# Shaping a minibinder for a LysR family regulator

Our target was a LysR family transcriptional regulator from Candidatus Altarchaeota, or possibly one domain of it.

Target sequence: MKPRARIWIEDRGKPLFGDGKIALLETIEWFGSMNRAAQEFGMSYLHAQKKIKTLEKRLGVKLVETTVGGKHGGGSKLTGKGRRLIKNYKKFRDEVDAVMQKMWDLLLQRRASPSL

The site combined an exposed strand, R4 to E10, a largely hydrophobic pocket around I9, F17, Y89 and F92, and a helical face running on to R111. We began with a 76-residue minibinder that laid its first strand alongside the target's.

Starting sequence: MAEAIEEIILRKLLFGEDVEFTVPKAPFEGLTIVIFLKFEDPDDGSEKYLKIIISPEGRMRIRSASASDEKAFKED

Folding the sequences together gives this model.
């Protein structure tokens, strides 16, 4: 019965990113490959690339660097701004989760002591 | 004086009080942050929903929500 939070960031009333796009970026960093990350999410490389490019355009910053090379030399990694975005989002998510846990504990405590 | 945020959320849940205040640091300046909370009431198993909105200027508002509010969000 544990509480769940969904978090997303909007720009001018439209969803911009949330848990899903952050997880995609983390997966790109983990594998060093956008194609491998796309496979983990069950989407095509082009679909994953479009999601990232759209996010970059709306934020006005580059988040992923792609090197084109031979079969062994090409890859993808996050930029410094990409890593900072993930770090800031995860810190905020951790803070939200901590607040939710405290709120839940207080709610259960009040149910056990209904004089409140 | 600043109240603990978890107590503010709990008051909204139990008593329906409208709440608005300014957060000291908005982690995504210039953007709106939406937090959708979902949990089961431990007494009757009913689902409860809150929507927390932090404006680009750092104003936090806490509102009652419904399952349809979660469904309207379309994040890929």
């Amino acid at each position: 019965m544990k509480p769940r939070a969904r978090i997303w960031i909007e720009d001018r009333g439209k969803p911009l990113f949330g848990d899903g796009k952050i997880a995609l970026l983390e997966t790109i960093e983990w594998f060093g490959s956008m194609n491998r990350a796309a496979q983990e999410f069950g989407m095509s490389y082009l679909h994953a690339q479009k999601k990232i490019k759209t996010l970059e355009k709306r934020l006005g910053v580059k988040l992923v660097e792609t090197t084109v090379g031979g079969k062994h030399g090409g890859g993808s990694k996050l930029t410094g701004k990409g890593r900072r975005l993930i770090k800031n989002y995860k810190k905020f998510r951790d803070e939200v989760d901590a607040v939710m846990q405290k709120m839940w504990d207080l709610l259960l405590q009040r149910r056990a002591s209904p004089s409140l | 004086m600043a109240e603990a945020i978890e107590e503010i959320i709990l008051r909204k849940l139990l008593f329906g009080e409208d709440v608005e205040f300014t957060v000291p640091k908005a982690p995504f300046e210039g953007l709106t942050i939406v937090i959708f909370l979902k949990f089961e009431d431990p007494d009757d198993g009913s689902e409860k929903y809150l929507k927390i909105i932090i404006s680009p200027e750092g104003r936090m508002r806490i509102r009652s929500a419904s399952a349809s509010d979660e469904k309207a969000f379309k994040e890929d």

All the structures and shifts in binding you will meet here were predicted by computer, with nothing measured at the bench.

## 1. L31N and D41P

Let's begin with binder L31, which touched target I9, D11 and L16 from a loop, and binder D41, which formed a salt bridge with target R111. Changing both brought a predicted loss. N31 kept target I9 and hydrogen-bonded to the E10 backbone, while P41 made no steady contact. Either reduced hydrophobic contact or the missing bridge could have been responsible.

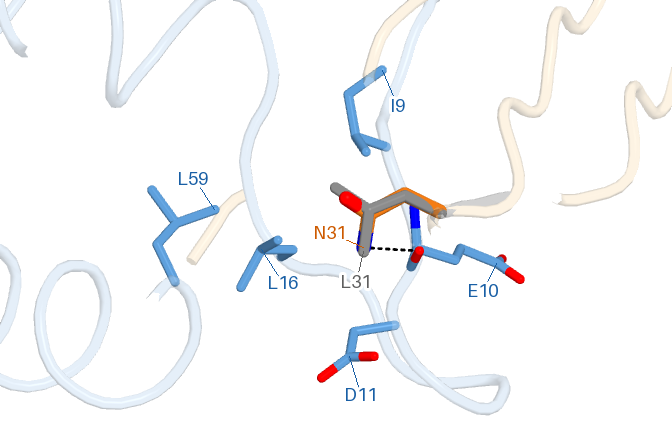
L31N near target I9, E10, D11 and L16, with the old side chain gray, the new one orange and the target blue. Only one of the repeated predictions is pictured each time, with dashes for its possible hydrogen bonds; the description keeps to bonds found in a majority of the models.

## 2. L31Y and E40A

The same leucine became tyrosine, and binder E40, beside target M1, became alanine. Predicted binding held level, so the starting design stayed. Y31 kept leucine's partners and added target L59, and A40 still met target M1. Apparently the loop had room for a ring.

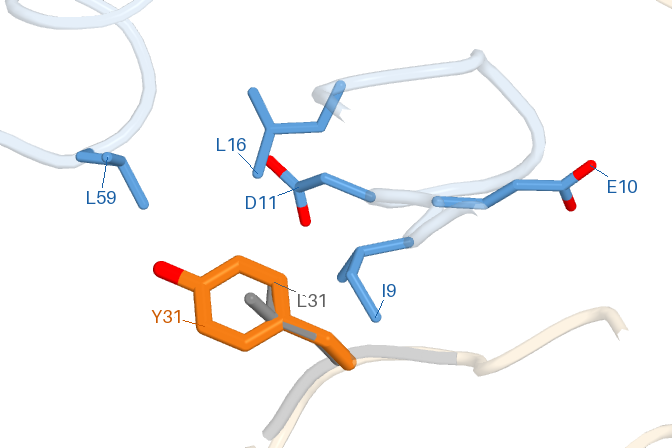
L31Y among target I9, D11, L16 and L59.

## 3. P27A and F36S

Binder P27 rested on target F92, while binder F36 lay against target W8 and paired backbones with R6. The result was a predicted loss. A27 lost its contact. S36 kept both partners, but a small polar group probably covered the tryptophan poorly.

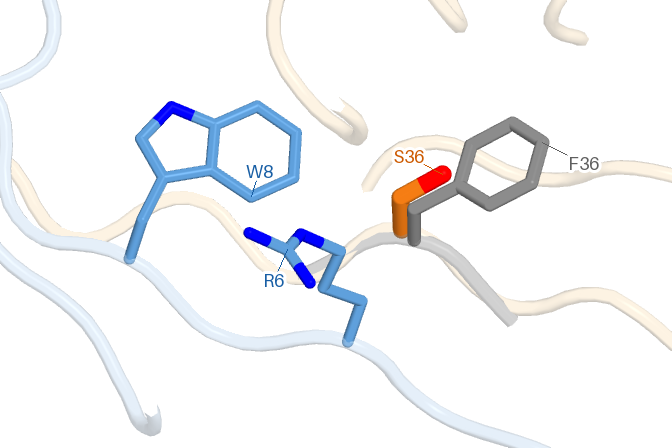
F36S beside target R6 and W8.

## 4. F28I and F73I

Now take two binder phenylalanines. F28 sat among target I9, F17, N88, Y89 and F92, and F73 met target R6, W8 and P15. Isoleucines here gave a predicted loss. I28 retained only target I9, and I73 only W8, suggesting that a short, branched chain could not fill the pocket.

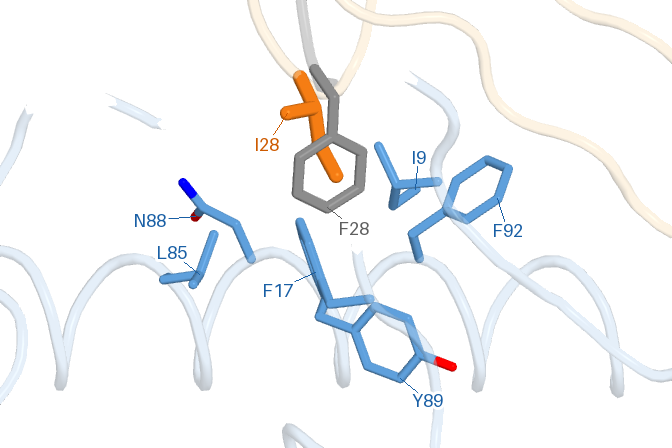
F28I with target I9, F17, N88, Y89 and F92.

## 5. L10M and I33M

In the binder's first helix, L10 touched target M103, L106, L107 and R110; in its strand, I33 touched target I9 and F92. Two methionines made little predicted difference and were not kept. Of those partners only R110 dropped away, so flexible hydrophobic substitutes seemed acceptable.

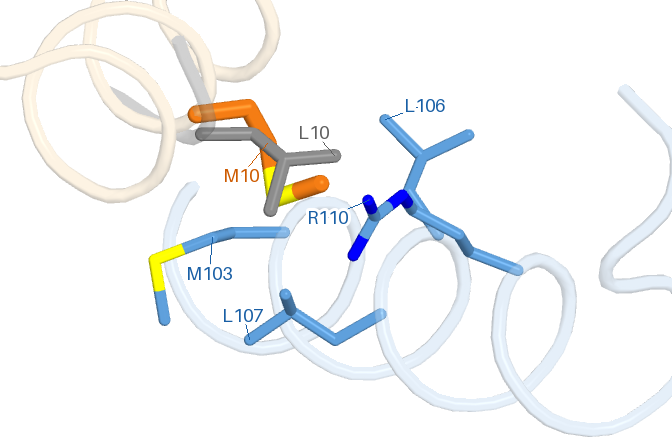
L10M facing target M103, L106, L107 and R110.

## 6. F28Q and E70Y

This design changed the binder's pocket residue F28 along with E70, a neighbor of target R6. The predicted loss was large. Y70 stayed against R6 and added a backbone hydrogen bond, but Q28 touched only target L59. A polar amide was probably a poor match for the greasy pocket.

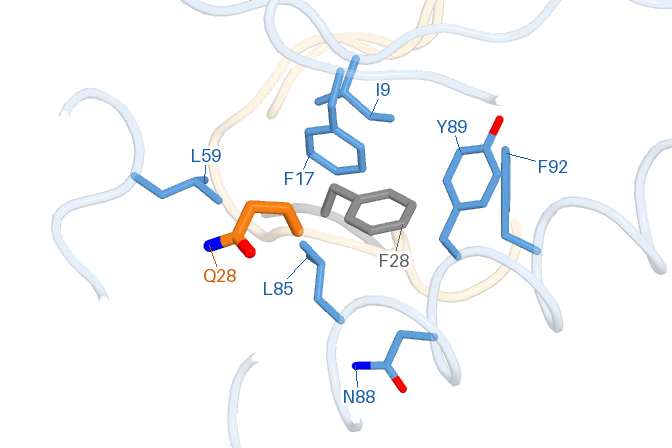
F28Q with target I9, F17, L59, Y89 and F92.

## 7. E17K and F73A

Binder E17 sat in a loop without a steady partner, and F73 leaned on target R6, W8 and P15. A large predicted gain made this the best design so far, and both changes were carried forward.

K17 made no steady contact either, and A73 kept only target W8. The binder's first helix, however, traded contacts: binder M1 and I5 reached target F92, and binder A2 reached E95, while some contacts with target M103 and L106 disappeared. Removing the ring may have let the binder settle differently, though the charge reversal could also have mattered.

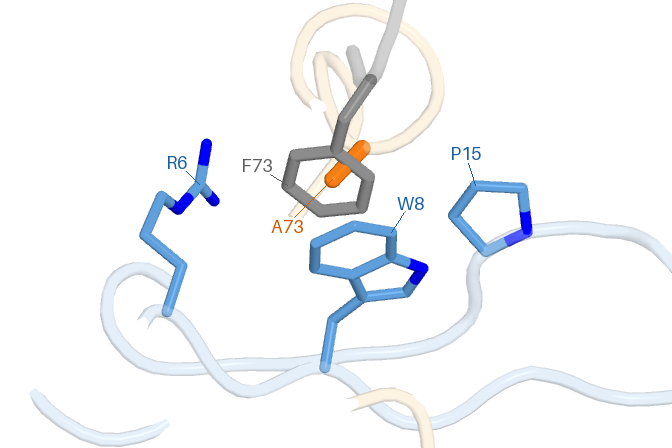
F73A beside target R6, W8 and P15.

## 8. I33V and E47D

Next, two binder side chains were shortened: I33, against target I9 and F92, and E47, against target M1. We saw a predicted loss. V33 kept its partners, D47 lost its own, and the first helix reverted to its earlier contacts. Reach may have mattered at either position.

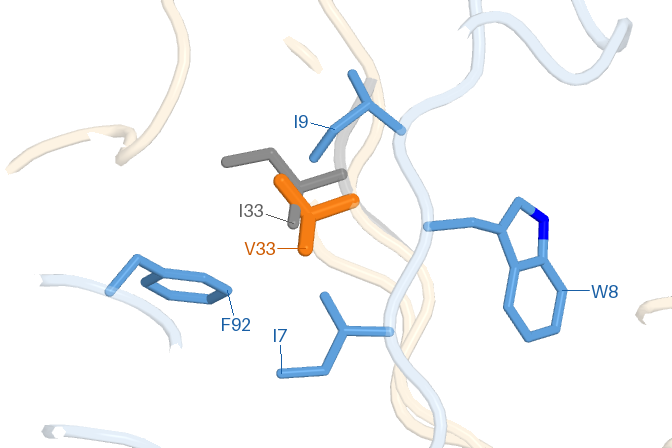
I33V near target I7, W8, I9 and F92.

## 9. E6D and I9M

Binder E6 now touched target V99 and formed a salt bridge with K102, while binder I9 grazed target V99 and M100. A large predicted loss followed these changes. D6 merely brushed target L106, and M9 found no steady partner. Aspartate was perhaps too short to maintain the bridge.

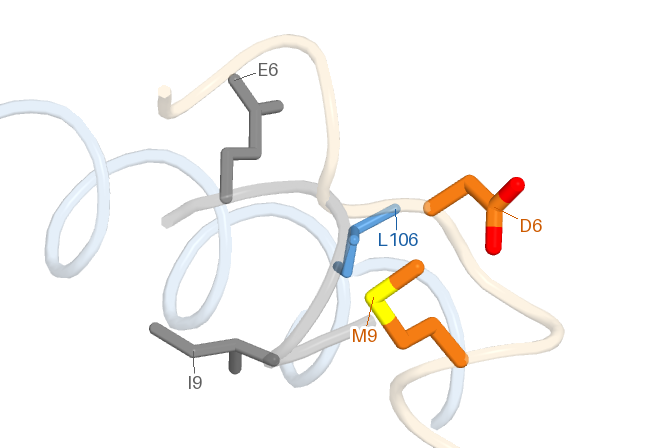
E6D and I9M near target L106, with the old binder laid onto the new pose.

## 10. F28L and F36M

Here aliphatic chains replaced two binder rings, F28 in the pocket and F36 on target W8. The design suffered a large predicted loss. M36 kept its partners, but L28 reached only target I9 and N88. Hydrophobicity alone seemed insufficient at one or both positions.

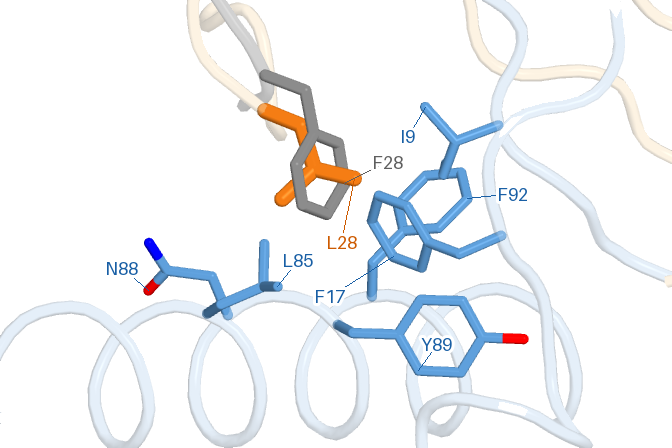
F28L with target I9, F17, L85, N88, Y89 and F92.

## 11. E29P and A72R

Binder E29 had no steady target contact, and A72 only skimmed target P15. The pair produced a predicted gain, and both changes joined the best design so far.

The contacts explained little: neither position acquired a partner, although binder L10 regained target L106. Proline may have stiffened the loop carrying binder F28.

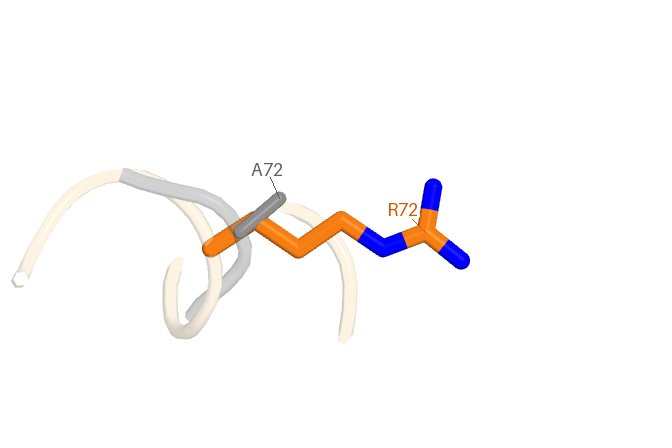
A72R, with no target residue close enough to be drawn.

## 12. E6L and D76Q

Binder E6 held its bridge to target K102. At the binder's tail, D76 touched target F17 and G18 and hydrogen-bonded through its backbone to K21. The prediction hardly moved, and neither change was kept. L6 lay against target V99, K102 and M103, while Q76 moved to target W8 and P15. New nonpolar contact may have offset the lost polar bonds.

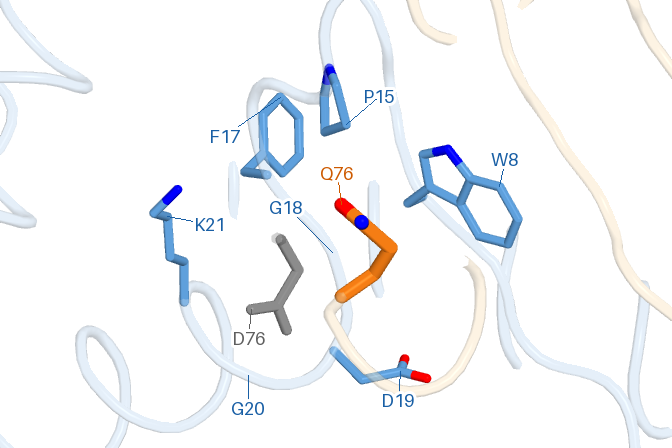
D76Q with target W8, P15, F17, G18 and K21.

## 13. F36L and R72A

Binder F36, on target W8, became leucine, and R72, just within reach of target P15, returned to alanine. This meant a large predicted loss. L36 kept its partners, A72 had none, and the binder's N-terminal end left target F92 and E95. Leucine probably matched the flat tryptophan less well, though the reversal at 72 may have contributed.

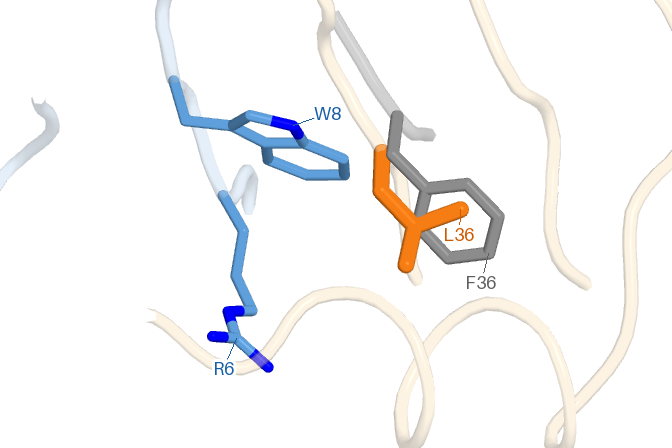
F36L beside target R6 and W8.

## 14. I33S and D76Q

Binder I33 spanned target I9 and F92, and D76 lay by target F17, G18 and K21. Together, the changes led to a predicted loss. S33 let go of target I9, and Q76 again moved to W8 and P15. Since D76Q had been tolerated alongside E6L, the likelier cause was serine on a hydrophobic surface.

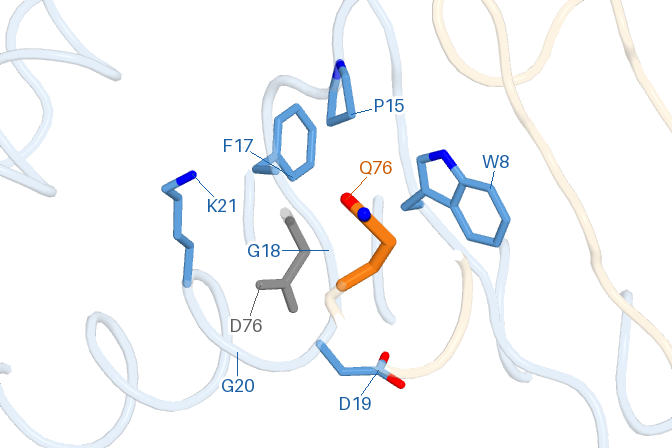
D76Q near target W8, P15, F17 and K21.

## 15. F39V and D76Q

The same tail change now accompanied valine at binder F39, whose ring touched target P3 and M103. The outcome was a predicted loss. V39 switched to target W104, Q76 moved as before, and binder E40 lost its hydrogen bond to target M1. That end of the strand may have loosened.

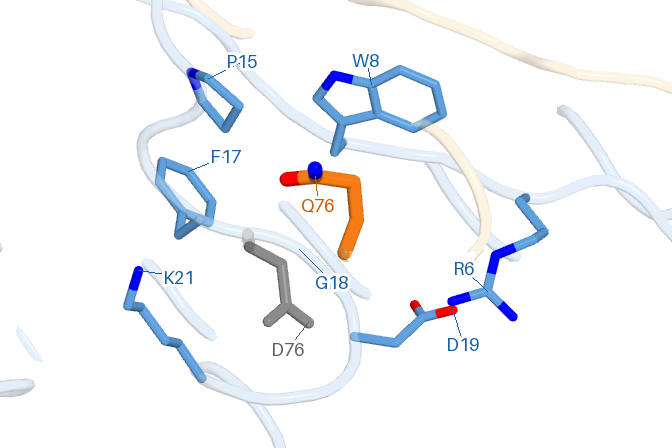
D76Q with target R6, W8, P15, F17 and K21.

## 16. V34A and A73S

Binder V34 paired backbones with target W8 and touched both W8 and E10; binder A73 also met that tryptophan. Here the predicted loss was large. A34 kept the backbone bond but lost target E10, and both new residues still touched W8. Thinner hydrophobic cover around the tryptophan was a plausible cause.

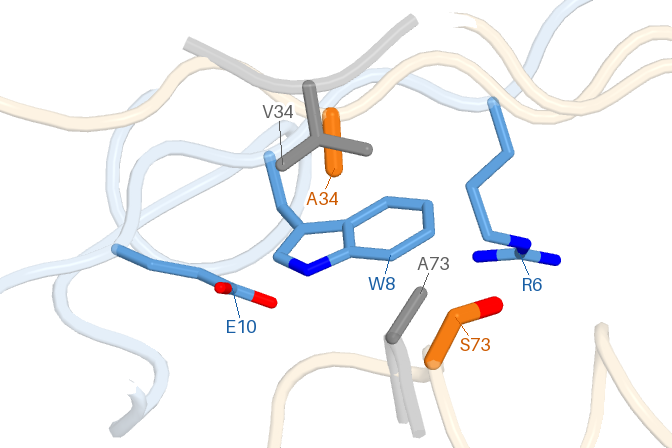
V34A and A73S around target R6, W8 and E10.

## 17. E6L and F39V

Consider binder E6, bridged to target K102, together with F39, against target P3 and M103. Changing them gave neither a predicted gain nor a loss, and the design was set aside. L6 met target V99, K102 and M103, while V39 kept only P3. Leucine may have compensated here and in design 12, or F39V and D76Q may have been costly only together.

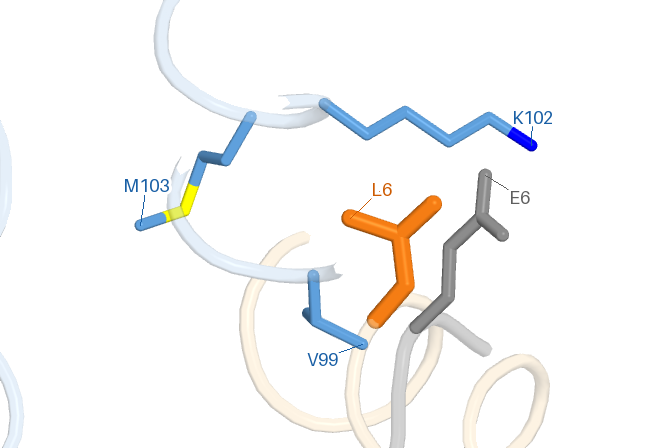
E6L facing target V99, K102 and M103.

## What this target wanted

The best overall was design 11, carrying E17K, E29P, A72R and F73A, a large predicted gain over the start.

Final sequence: MAEAIEEIILRKLLFGKDVEFTVPKAPFPGLTIVIFLKFEDPDDGSEKYLKIIISPEGRMRIRSASASDEKRAKED

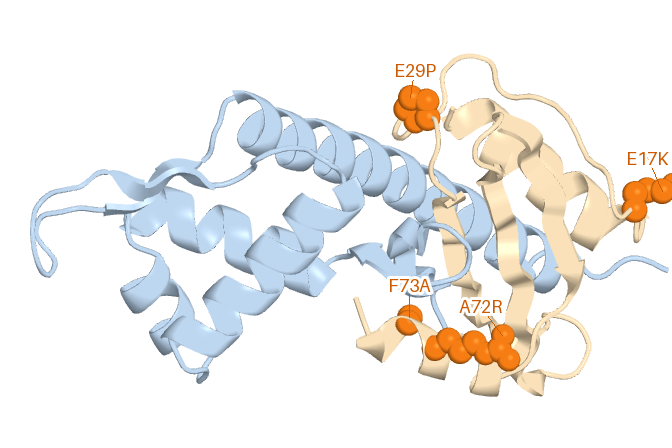
The final complex, with the target pale blue, the binder pale orange and the side chains that differ from the start as orange spheres.

So what should you take away? The predictions favored a binder strand whose T32, V34, F36 and K38 paired backbones with target E10, W8, R6 and R4. Along it they preferred isoleucine or methionine at 33, valine at 34 and phenylalanine at 36. In the preceding loop, they favored phenylalanine at 28 for the pocket and leucine or tyrosine at 31. Binder position 6 accepted glutamate or leucine against the target helix.

They also favored K17 with a small A73, and P29 with R72, although paired changes left individual credit uncertain. What they disfavored were designs that gave up the ring at binder 28 or 36, or put small or polar side chains such as asparagine, serine and alanine at 31, 33 and 34.